# Side-chain swaps in a minibinder against a DUF413 protein

The target was a DUF413 domain-containing protein from Alteromonadales, possibly a single domain of it, and the starting design was a 73-residue minibinder.

Target sequence: MPLVHGFIFENKFYDDTHFPHGFGKTGDFTIAEAEILTDIGRRLHMLEQEVCTPTNEVEKQFSQMCKEQSEGQTRIELLWQKYRRLTVYKPFHNLNGGRAA

Starting design: SLYGFSYRERRLFENIAEYLYNIYIIRRRRGERLLSERERRAMIRERLREAGVRRDVERYVEAIMEILRELMQ

A model of the two together, with the target as the first chain:
């Protein structure tokens, strides 16, 4: 399976709930960040949900970060944590997390 | 780019280089043994083979190594 930044490509990732016009249209992400999320966000979500098995050192590290809730070490890990903060976690008023579609 | 590579080629190179860079970051952070340049080149060749690259492999390897070295600075 070809890798994108060390992650298996699944299909394009979209979040119509929180980013109805795309990740690059709200000022939250650079163009590069939006492209990365679109390309591998599905795989990142699958690894986080433990519905697939990590296949290499980079995916294993990402999965371990999610499982341990540790600070991200790579820019991909930091990008995913940023996305999750914007969609799922709101420290002061979070009665329910936002949900990626 | 410096090498006159296509957009598709540059995307491929950046994808492979970042994979190697992420391994570098992970191992550095954990205090584990870093890959040698020989090992990195071997991994790059494997990634290129998996991507279906049959020609210009060594030229591609050098382009990817250059990107990787820039990331590691």
């Amino acid at each position: 399976m070809p890798l994108v930044h060390g992650f298996i490509f699944e299909n394009k990732f979209y979040d119509d709930t929180h980013f109805p016009h795309g990740f690059g249209k709200t000022g939250d992400f650079t163009i590069a960040e939006a492209e990365i999320l679109t390309d591998i966000g599905r795989r990142l979500h699958m690894l986080e949900q433990e519905v697939c098995t990590p296949t290499n050192e980079v995916e294993k590290q990402f999965s371990q970060m999610c499982k341990e809730q540790s600070e991200g070490q790579t820019r991909i890990e930091l990008l995913w944590q940023k996305y999750r903060r914007l969609t799922v976690y709101k420290p002061f008023h979070n009665l329910n997390g936002g949900r990626a579609a | 780019s410096l090498y006159g590579f296509s957009y598709r080629e540059r995307r491929l190179f950046e994808n492979i280089a970042e994979y190697l860079y992420n391994i570098y970051i992970i191992r550095r952070r954990r205090g584990e043994r870093l890959l040698s340049e020989r090992e990195r080149r071997a991994m790059i060749r494997e990634r290129l083979r998996e991507a279906g690259v049959r020609r210009d492999v060594e030229r591609y390897v050098e382009a990817i190594m250059e990107i990787l070295r820039e990331l590691m600075q």

The binder lay with its first helix across the target. At one end, Arg11, Asn15 and Glu18 made polar contacts with the target's Asp39, His5 and Arg75. In the middle, Tyr19, Asn22 and Ile26 surrounded target Val58, and farther along, Arg27, Arg29 and Arg30 met target Glu57, Gln73, Gln61 and Gln64. From the second helix, Arg47 and Glu50 reached the target's N-terminus.

Nothing was measured in the laboratory: all structures and outcomes were computed. Each step was compared with the parent sequence, the best design up to that point.

## Arg11→Met/Arg30→Met

With Arg11→Met/Arg30→Met, predicted affinity fell sharply, and no reliable complex was obtained. Arg11 had formed a salt bridge with target Asp39, and Arg30 had hydrogen-bonded to target Gln61 and Gln64. Methionine is long but lacks charge and hydrogen-bond donors, so it probably replaced neither.

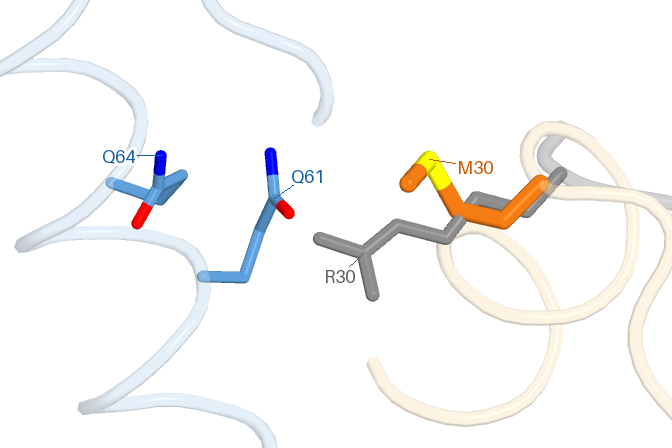
Arg30→Met near target Gln61 and Gln64, with the old side chain gray, the new one orange and target residues blue. Only one of the repeated predictions is pictured each time, with dashes for its possible hydrogen bonds; the text counts only contacts that most of the models share.

## Asn15→Trp/Glu18→Lys/Arg30→Ile

Asn15→Trp/Glu18→Lys/Arg30→Ile was expected to reduce affinity greatly. Asn15 and Glu18 had both hydrogen-bonded to target His5, and Glu18 had also paired with target Arg75. The variant could not be placed with confidence, but lysine may have repelled Arg75, while tryptophan added bulk and isoleucine removed Arg30's donors.

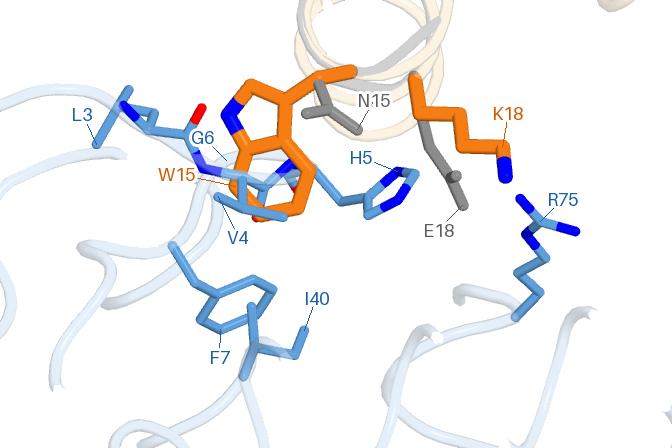
Asn15→Trp/Glu18→Lys overlaid on the parent's pose, near target His5 and Arg75.

## Ile23→Phe/Ile25→Val/Glu32→Arg

Predicted affinity was far lower for Ile23→Phe/Ile25→Val/Glu32→Arg, whose pose was uncertain. Ile23 had only grazed target Glu57 and Val58, and Ile25 target Gln73 and Thr74. Glu32, in a binder loop, had sat near the like-charged Glu57, so arginine might have seemed a better partner. These contacts did not explain the loss.

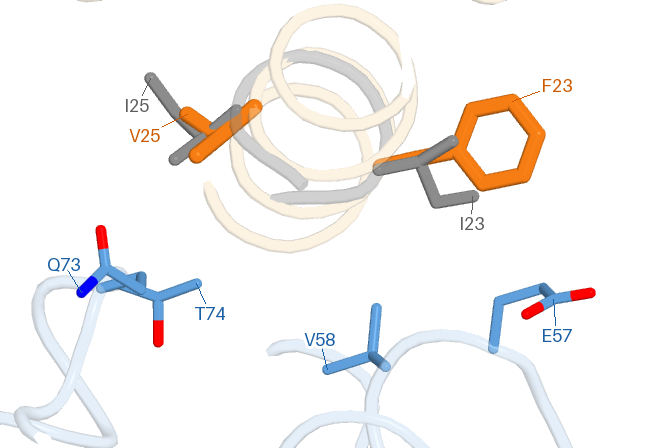
Ile23→Phe/Ile25→Val beside target Glu57, Val58, Gln73 and Thr74.

## Tyr19→Trp/Arg27→Lys/Glu50→Arg

Tyr19→Trp/Arg27→Lys/Glu50→Arg was expected to hurt binding badly, and gave no dependable pose. Tyr19 had nestled against target Leu3, Gly6, Asn56 and Val58, a site that a larger ring may not fit. Lysine kept the charge with which Arg27 had engaged target Glu57, whereas arginine could not mimic Glu50 in accepting a hydrogen bond from the target's Met1 backbone.

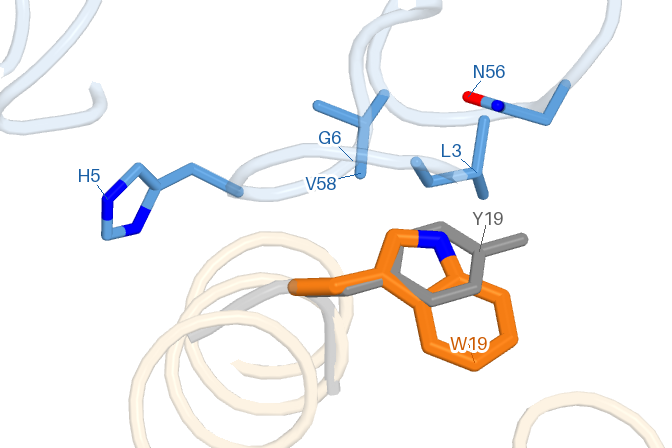
Tyr19→Trp overlaid on the parent's pose, among target Leu3, Gly6, Asn56 and Val58.

## Arg11→Ile/Ile23→Lys/Ile26→Phe

After Arg11→Ile/Ile23→Lys/Ile26→Phe, predicted affinity decreased steeply and the placement became unclear. Ile26 had fitted between target Val58, Gln61 and Thr74, where a rigid ring could be too bulky. The swaps also removed the charge facing target Asp39 and introduced one near target Glu57, so the cause remained open.

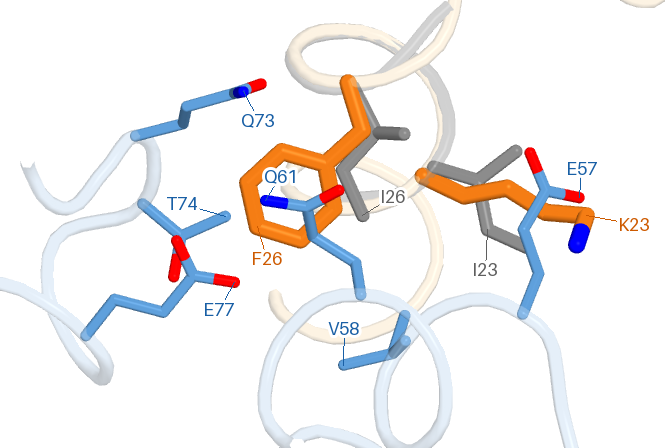
Ile26→Phe/Ile23→Lys overlaid on the parent's pose, near target Glu57, Val58, Gln61 and Thr74.

## Arg8→Glu/Leu20→Met

Arg8→Glu/Leu20→Met lowered predicted affinity. Neither first-helix position touched the target consistently, before or after, so the interface offered no explanation.

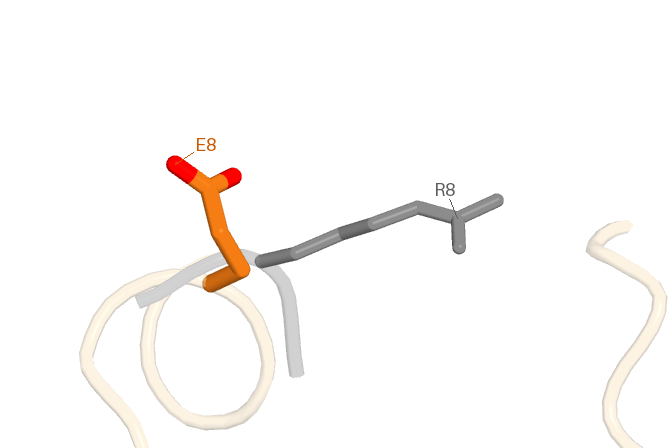
Arg8→Glu, with no target residue close enough to draw.

## Glu18→Leu/Tyr19→Gln/Ile26→Val

A large fall in predicted affinity followed Glu18→Leu/Tyr19→Gln/Ile26→Val, with no trustworthy complex. Leucine could not reproduce Glu18's polar bonds to target His5 and Arg75. Glutamine and valine both offered less nonpolar surface, which probably thinned the packing around target Val58.

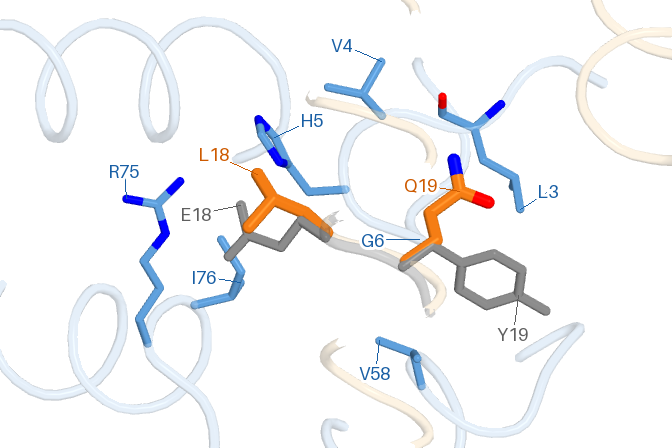
Tyr19→Gln/Glu18→Leu overlaid on the parent's pose, near target Leu3, His5, Val58 and Arg75.

## Arg29→Ile/Arg30→Lys/Arg47→Phe

Arg29→Ile/Arg30→Lys/Arg47→Phe was expected to reduce affinity. Ile29 still rested on target Gln73 and Phe47 on target Leu3, but the shorter Lys30 only brushed the glutamines that arginine had hydrogen-bonded. The binder also lost Glu18's hydrogen bond to His5, Tyr19's packing on Leu3 and Glu50's bond to Met1, suggesting a looser hold on the target's N-terminal loop.

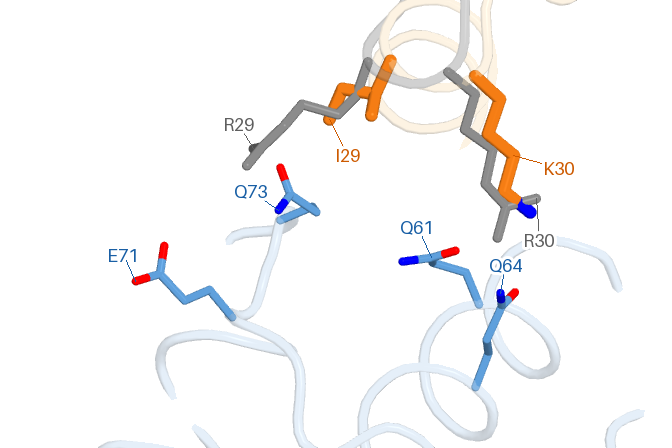
Arg30→Lys/Arg29→Ile beside target Gln61, Gln64 and Gln73.

## Glu18→Asp/Ile23→Arg/Glu32→Lys

For Glu18→Asp/Ile23→Arg/Glu32→Lys, predicted affinity was much lower and the pose unresolved. Aspartate kept the charge but may have been too short to span target His5 and Arg75. The new positive charges near target Glu57 did not rescue the variant.

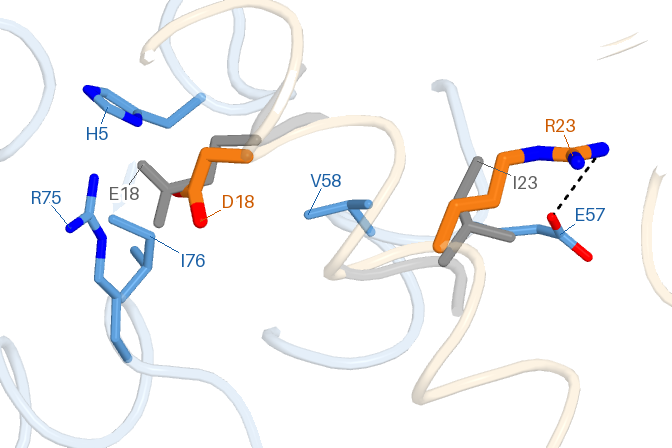
Glu18→Asp/Ile23→Arg near target His5, Arg75, Glu57 and Val58.

## Asn22→Leu/Arg38→Glu

With Asn22→Leu/Arg38→Glu, predicted affinity rose. Leu22 packed against target Val58 and Thr74 as asparagine had, but its nonpolar side chain probably suited their methyl groups better. Position 38, in the second helix, made no lasting target contact, although its contribution could not be excluded.

Binder Asn15 moved its hydrogen bond from His5 to the target's Leu3 backbone, Ile23 settled against target Glu57, and Arg29 bonded to the backbone of target Gln73. Arg11's salt bridge disappeared. This variant became the parent sequence.

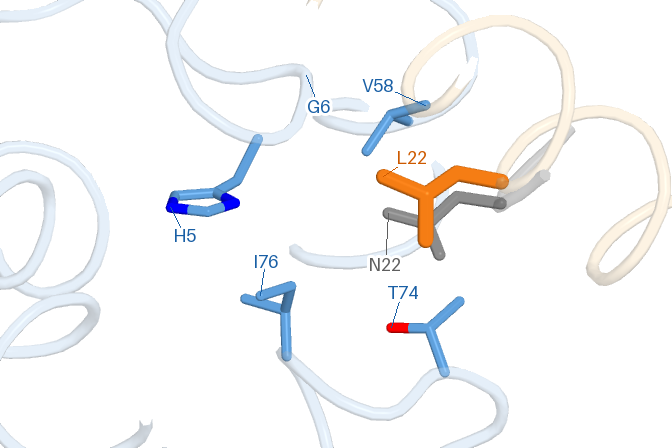
Asn22→Leu beside target Val58, Thr74 and Ile76.

## Ile25→Tyr/Arg30→Ser

Ile25→Tyr/Arg30→Ser was expected to hurt binding. Tyr25 gained a hydrogen bond to the target's Gln73 backbone and packed against Thr74, but binder Arg29 lost its hold on Gln73. Ser30 no longer reached target Gln61. The tyrosine thus seemed to trade one contact for another while the serine gave one up.

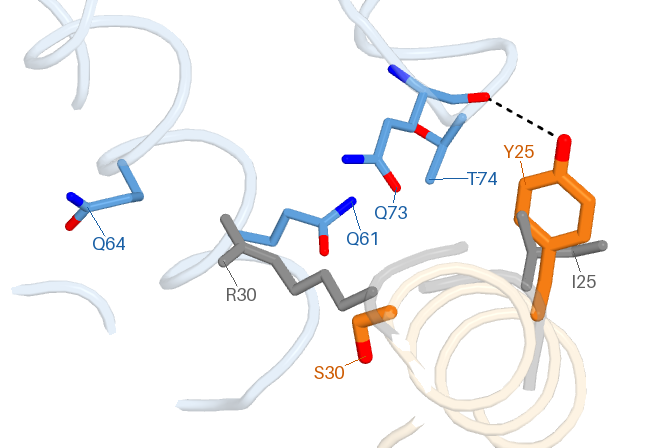
Ile25→Tyr/Arg30→Ser near target Gln61, Gln64, Gln73 and Thr74.

## Leu22→Asn/Arg29→Gly

Predicted affinity decreased greatly with Leu22→Asn/Arg29→Gly. Asn22 kept the packing partners and added a hydrogen bond to the target's His5 backbone, yet binder Ile23 left target Glu57. Gly29 retained only a faint contact with target Gln73. The return to asparagine fitted a preference for a nonpolar residue at 22, though either swap could have been responsible.

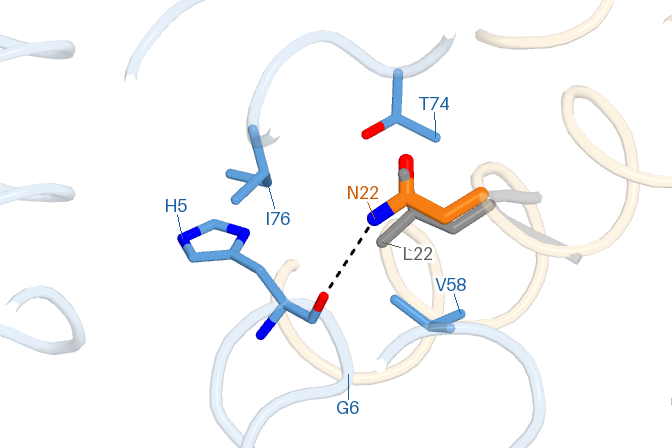
Leu22→Asn among target His5, Val58 and Thr74.

## Arg8→Glu/Ile25→Val/Arg29→Gly

Arg8→Glu/Ile25→Val/Arg29→Gly was expected to enhance affinity, and all three swaps entered the parent sequence. The contacts did not show why. Glu8 stayed clear of the target, Val25 remained marginal, Gly29 gave up the hydrogen bond to target Gln73, and binder Glu50 lost its bond to target Met1. Since Gly29 was tolerated here, Asn22 became the likelier cause of the preceding loss. Similar reasoning pointed to Met20 in the earlier pairing with Glu8.

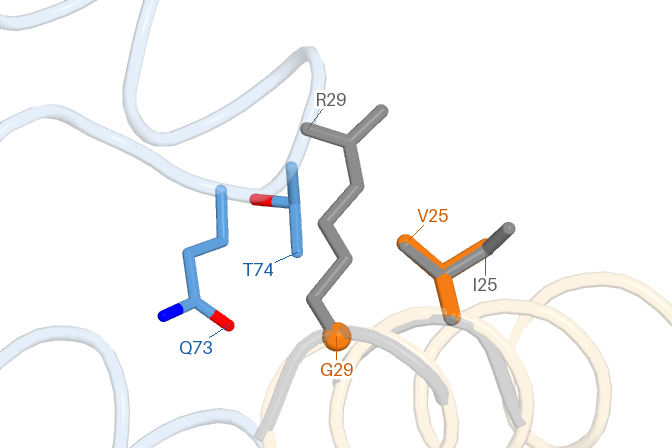
Arg29→Gly/Ile25→Val beside target Gln73 and Thr74.

## Asn15→Ile/Glu18→His

Asn15→Ile/Glu18→His left predicted affinity far lower. Ile15 leaned on target Val4 instead of hydrogen-bonding to the Leu3 backbone. His18 touched target His5 and Arg75 without the former hydrogen bond or salt bridge. Binder Arg11 regained target Asp39 and Leu22 added packing on target His5 and Ile76, but Ile23 slipped off Glu57. The gains apparently could not replace the lost polar bonds.

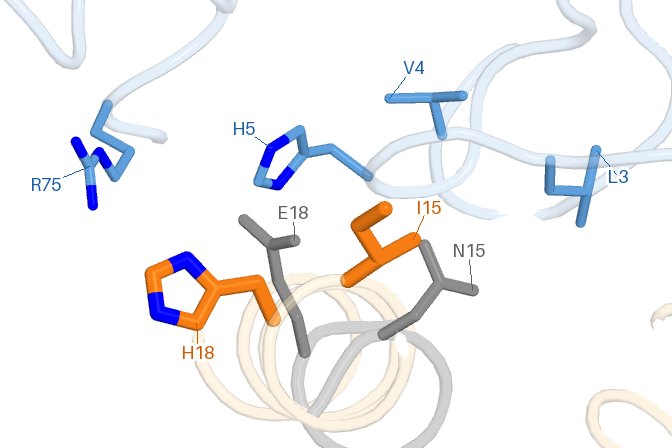
Glu18→His/Asn15→Ile near target Leu3, Val4, His5 and Arg75.

## Ile26→Leu/Arg47→Lys

Although conservative, Ile26→Leu/Arg47→Lys was expected to reduce affinity substantially. Leu26 kept isoleucine's partners and added target Gln73, while Lys47 packed against target Leu3, which arginine had only skimmed. The contacts gave no reason for the drop, though isoleucine's branching may fit its site better.

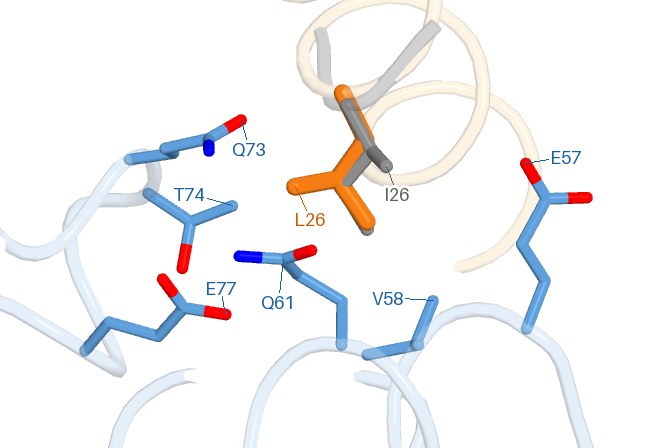
Ile26→Leu among target Val58, Gln61, Gln73 and Thr74.

## Tyr19→Asn/Ile23→Met/Arg30→Val

With Tyr19→Asn/Ile23→Met/Arg30→Val, predicted affinity fell steeply and no convincing pose emerged. Asparagine was probably too small to fill Tyr19's place between target Leu3 and Val58. Valine could not hydrogen-bond to target Gln61, and methionine changed the shape presented to target Glu57.

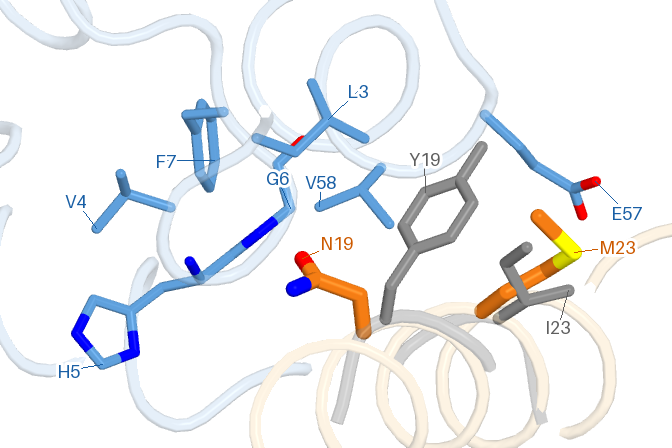
Tyr19→Asn/Ile23→Met overlaid on the parent's pose, near target Leu3, Gly6, Glu57 and Val58.

## Val25→Ala/Arg27→Leu

Val25→Ala/Arg27→Leu was expected to hurt binding severely, and its docking was uncertain. Val25 had hardly touched the target, whereas Arg27 had both lain against target Glu57 and formed a salt bridge with it. Losing that positive charge was the more plausible cause.

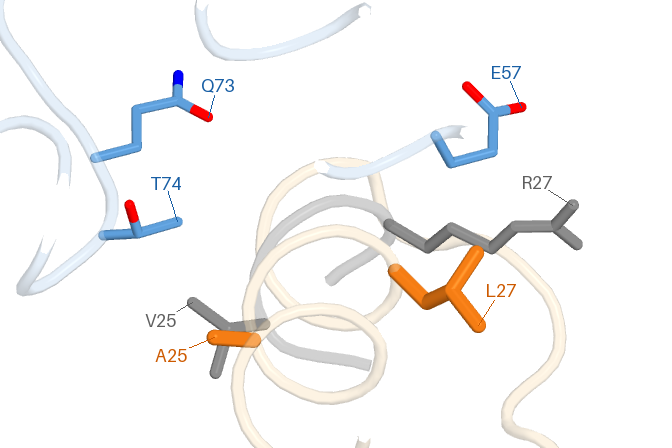
Arg27→Leu/Val25→Ala near target Glu57, Gln73 and Thr74.

## Asn15→Arg/Ile23→Thr/Ile26→Phe

Predicted affinity was far lower after Asn15→Arg/Ile23→Thr/Ile26→Phe, with no reliable placement. Arginine may have been too long for Asn15's bond to the target's Leu3 backbone, and threonine offered less packing surface to target Glu57. Phenylalanine may again have crowded the site beside target Val58.

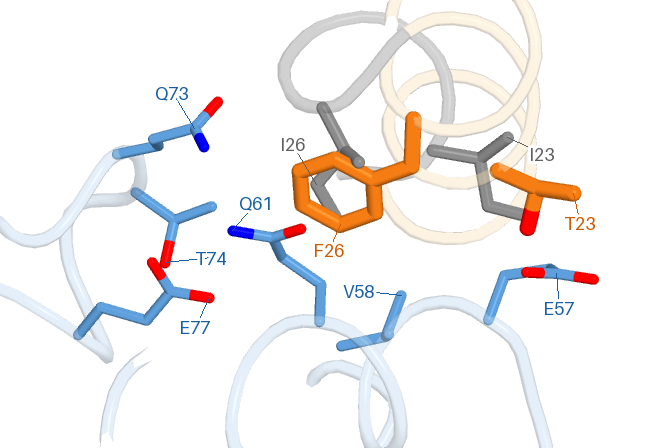
Ile26→Phe/Ile23→Thr near target Glu57, Val58, Gln61 and Thr74.

## Glu18→Gln/Leu22→Glu/Ile23→Asn

Glu18→Gln/Leu22→Glu/Ile23→Asn brought a large decrease in predicted affinity and left the pose in doubt. Glutamine lacked the charge to pair with target Arg75. Glu22 would have put a charge against target Val58, likely a costly burial, and Asn23 removed more nonpolar surface.

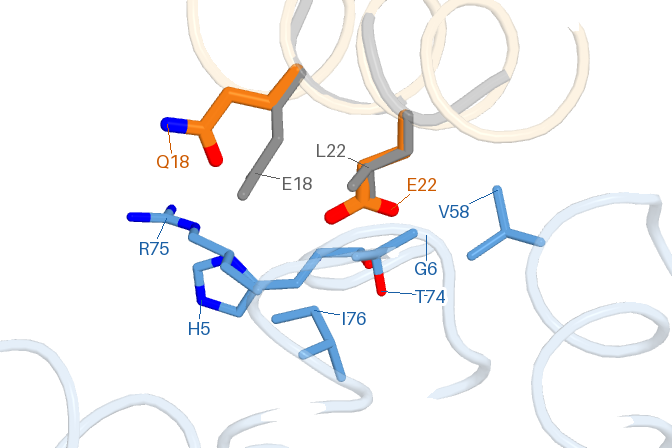
Glu18→Gln/Leu22→Glu overlaid on the parent's pose, near target His5, Val58, Thr74 and Arg75.

## The final design and the target's preferences

The best design carried Arg8→Glu/Asn22→Leu/Ile25→Val/Arg29→Gly/Arg38→Glu. Its predicted affinity was far higher than that of the starting design, and its interface was modelled with confidence.

Final design: SLYGFSYEERRLFENIAEYLYLIYVIRRGRGERLLSEEERRAMIRERLREAGVRRDVERYVEAIMEILRELMQ

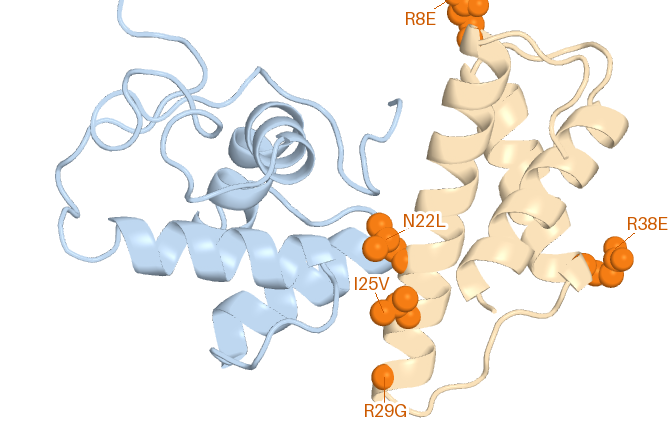
The final complex, with the target pale blue, the binder pale orange and the side chains that differ from the start as orange spheres.

Every step combined swaps, so preferences at single positions remained inferences. The predictions favored a first helix with a snug, largely nonpolar center: Tyr19, Leu22 and Ile26 around target Val58, and Ile23 against Glu57. On one side they favored small, polar Asn15 for the target's Leu3 backbone and long, acidic Glu18 for His5 and Arg75. On the other they favored arginines, at 27 for target Glu57 and at 30 for Gln61.

The side-chain contacts of binder Arg11, Arg29 and Glu50 appeared dispensable. The predictions argued against shortening or neutralizing Glu18, making position 22 polar, resizing Tyr19, reshaping Ile23 or Ile26, and replacing Arg27 or Arg30. Neither variant that reversed Glu32's charge was favored, and added contacts alone did not signal higher predicted affinity.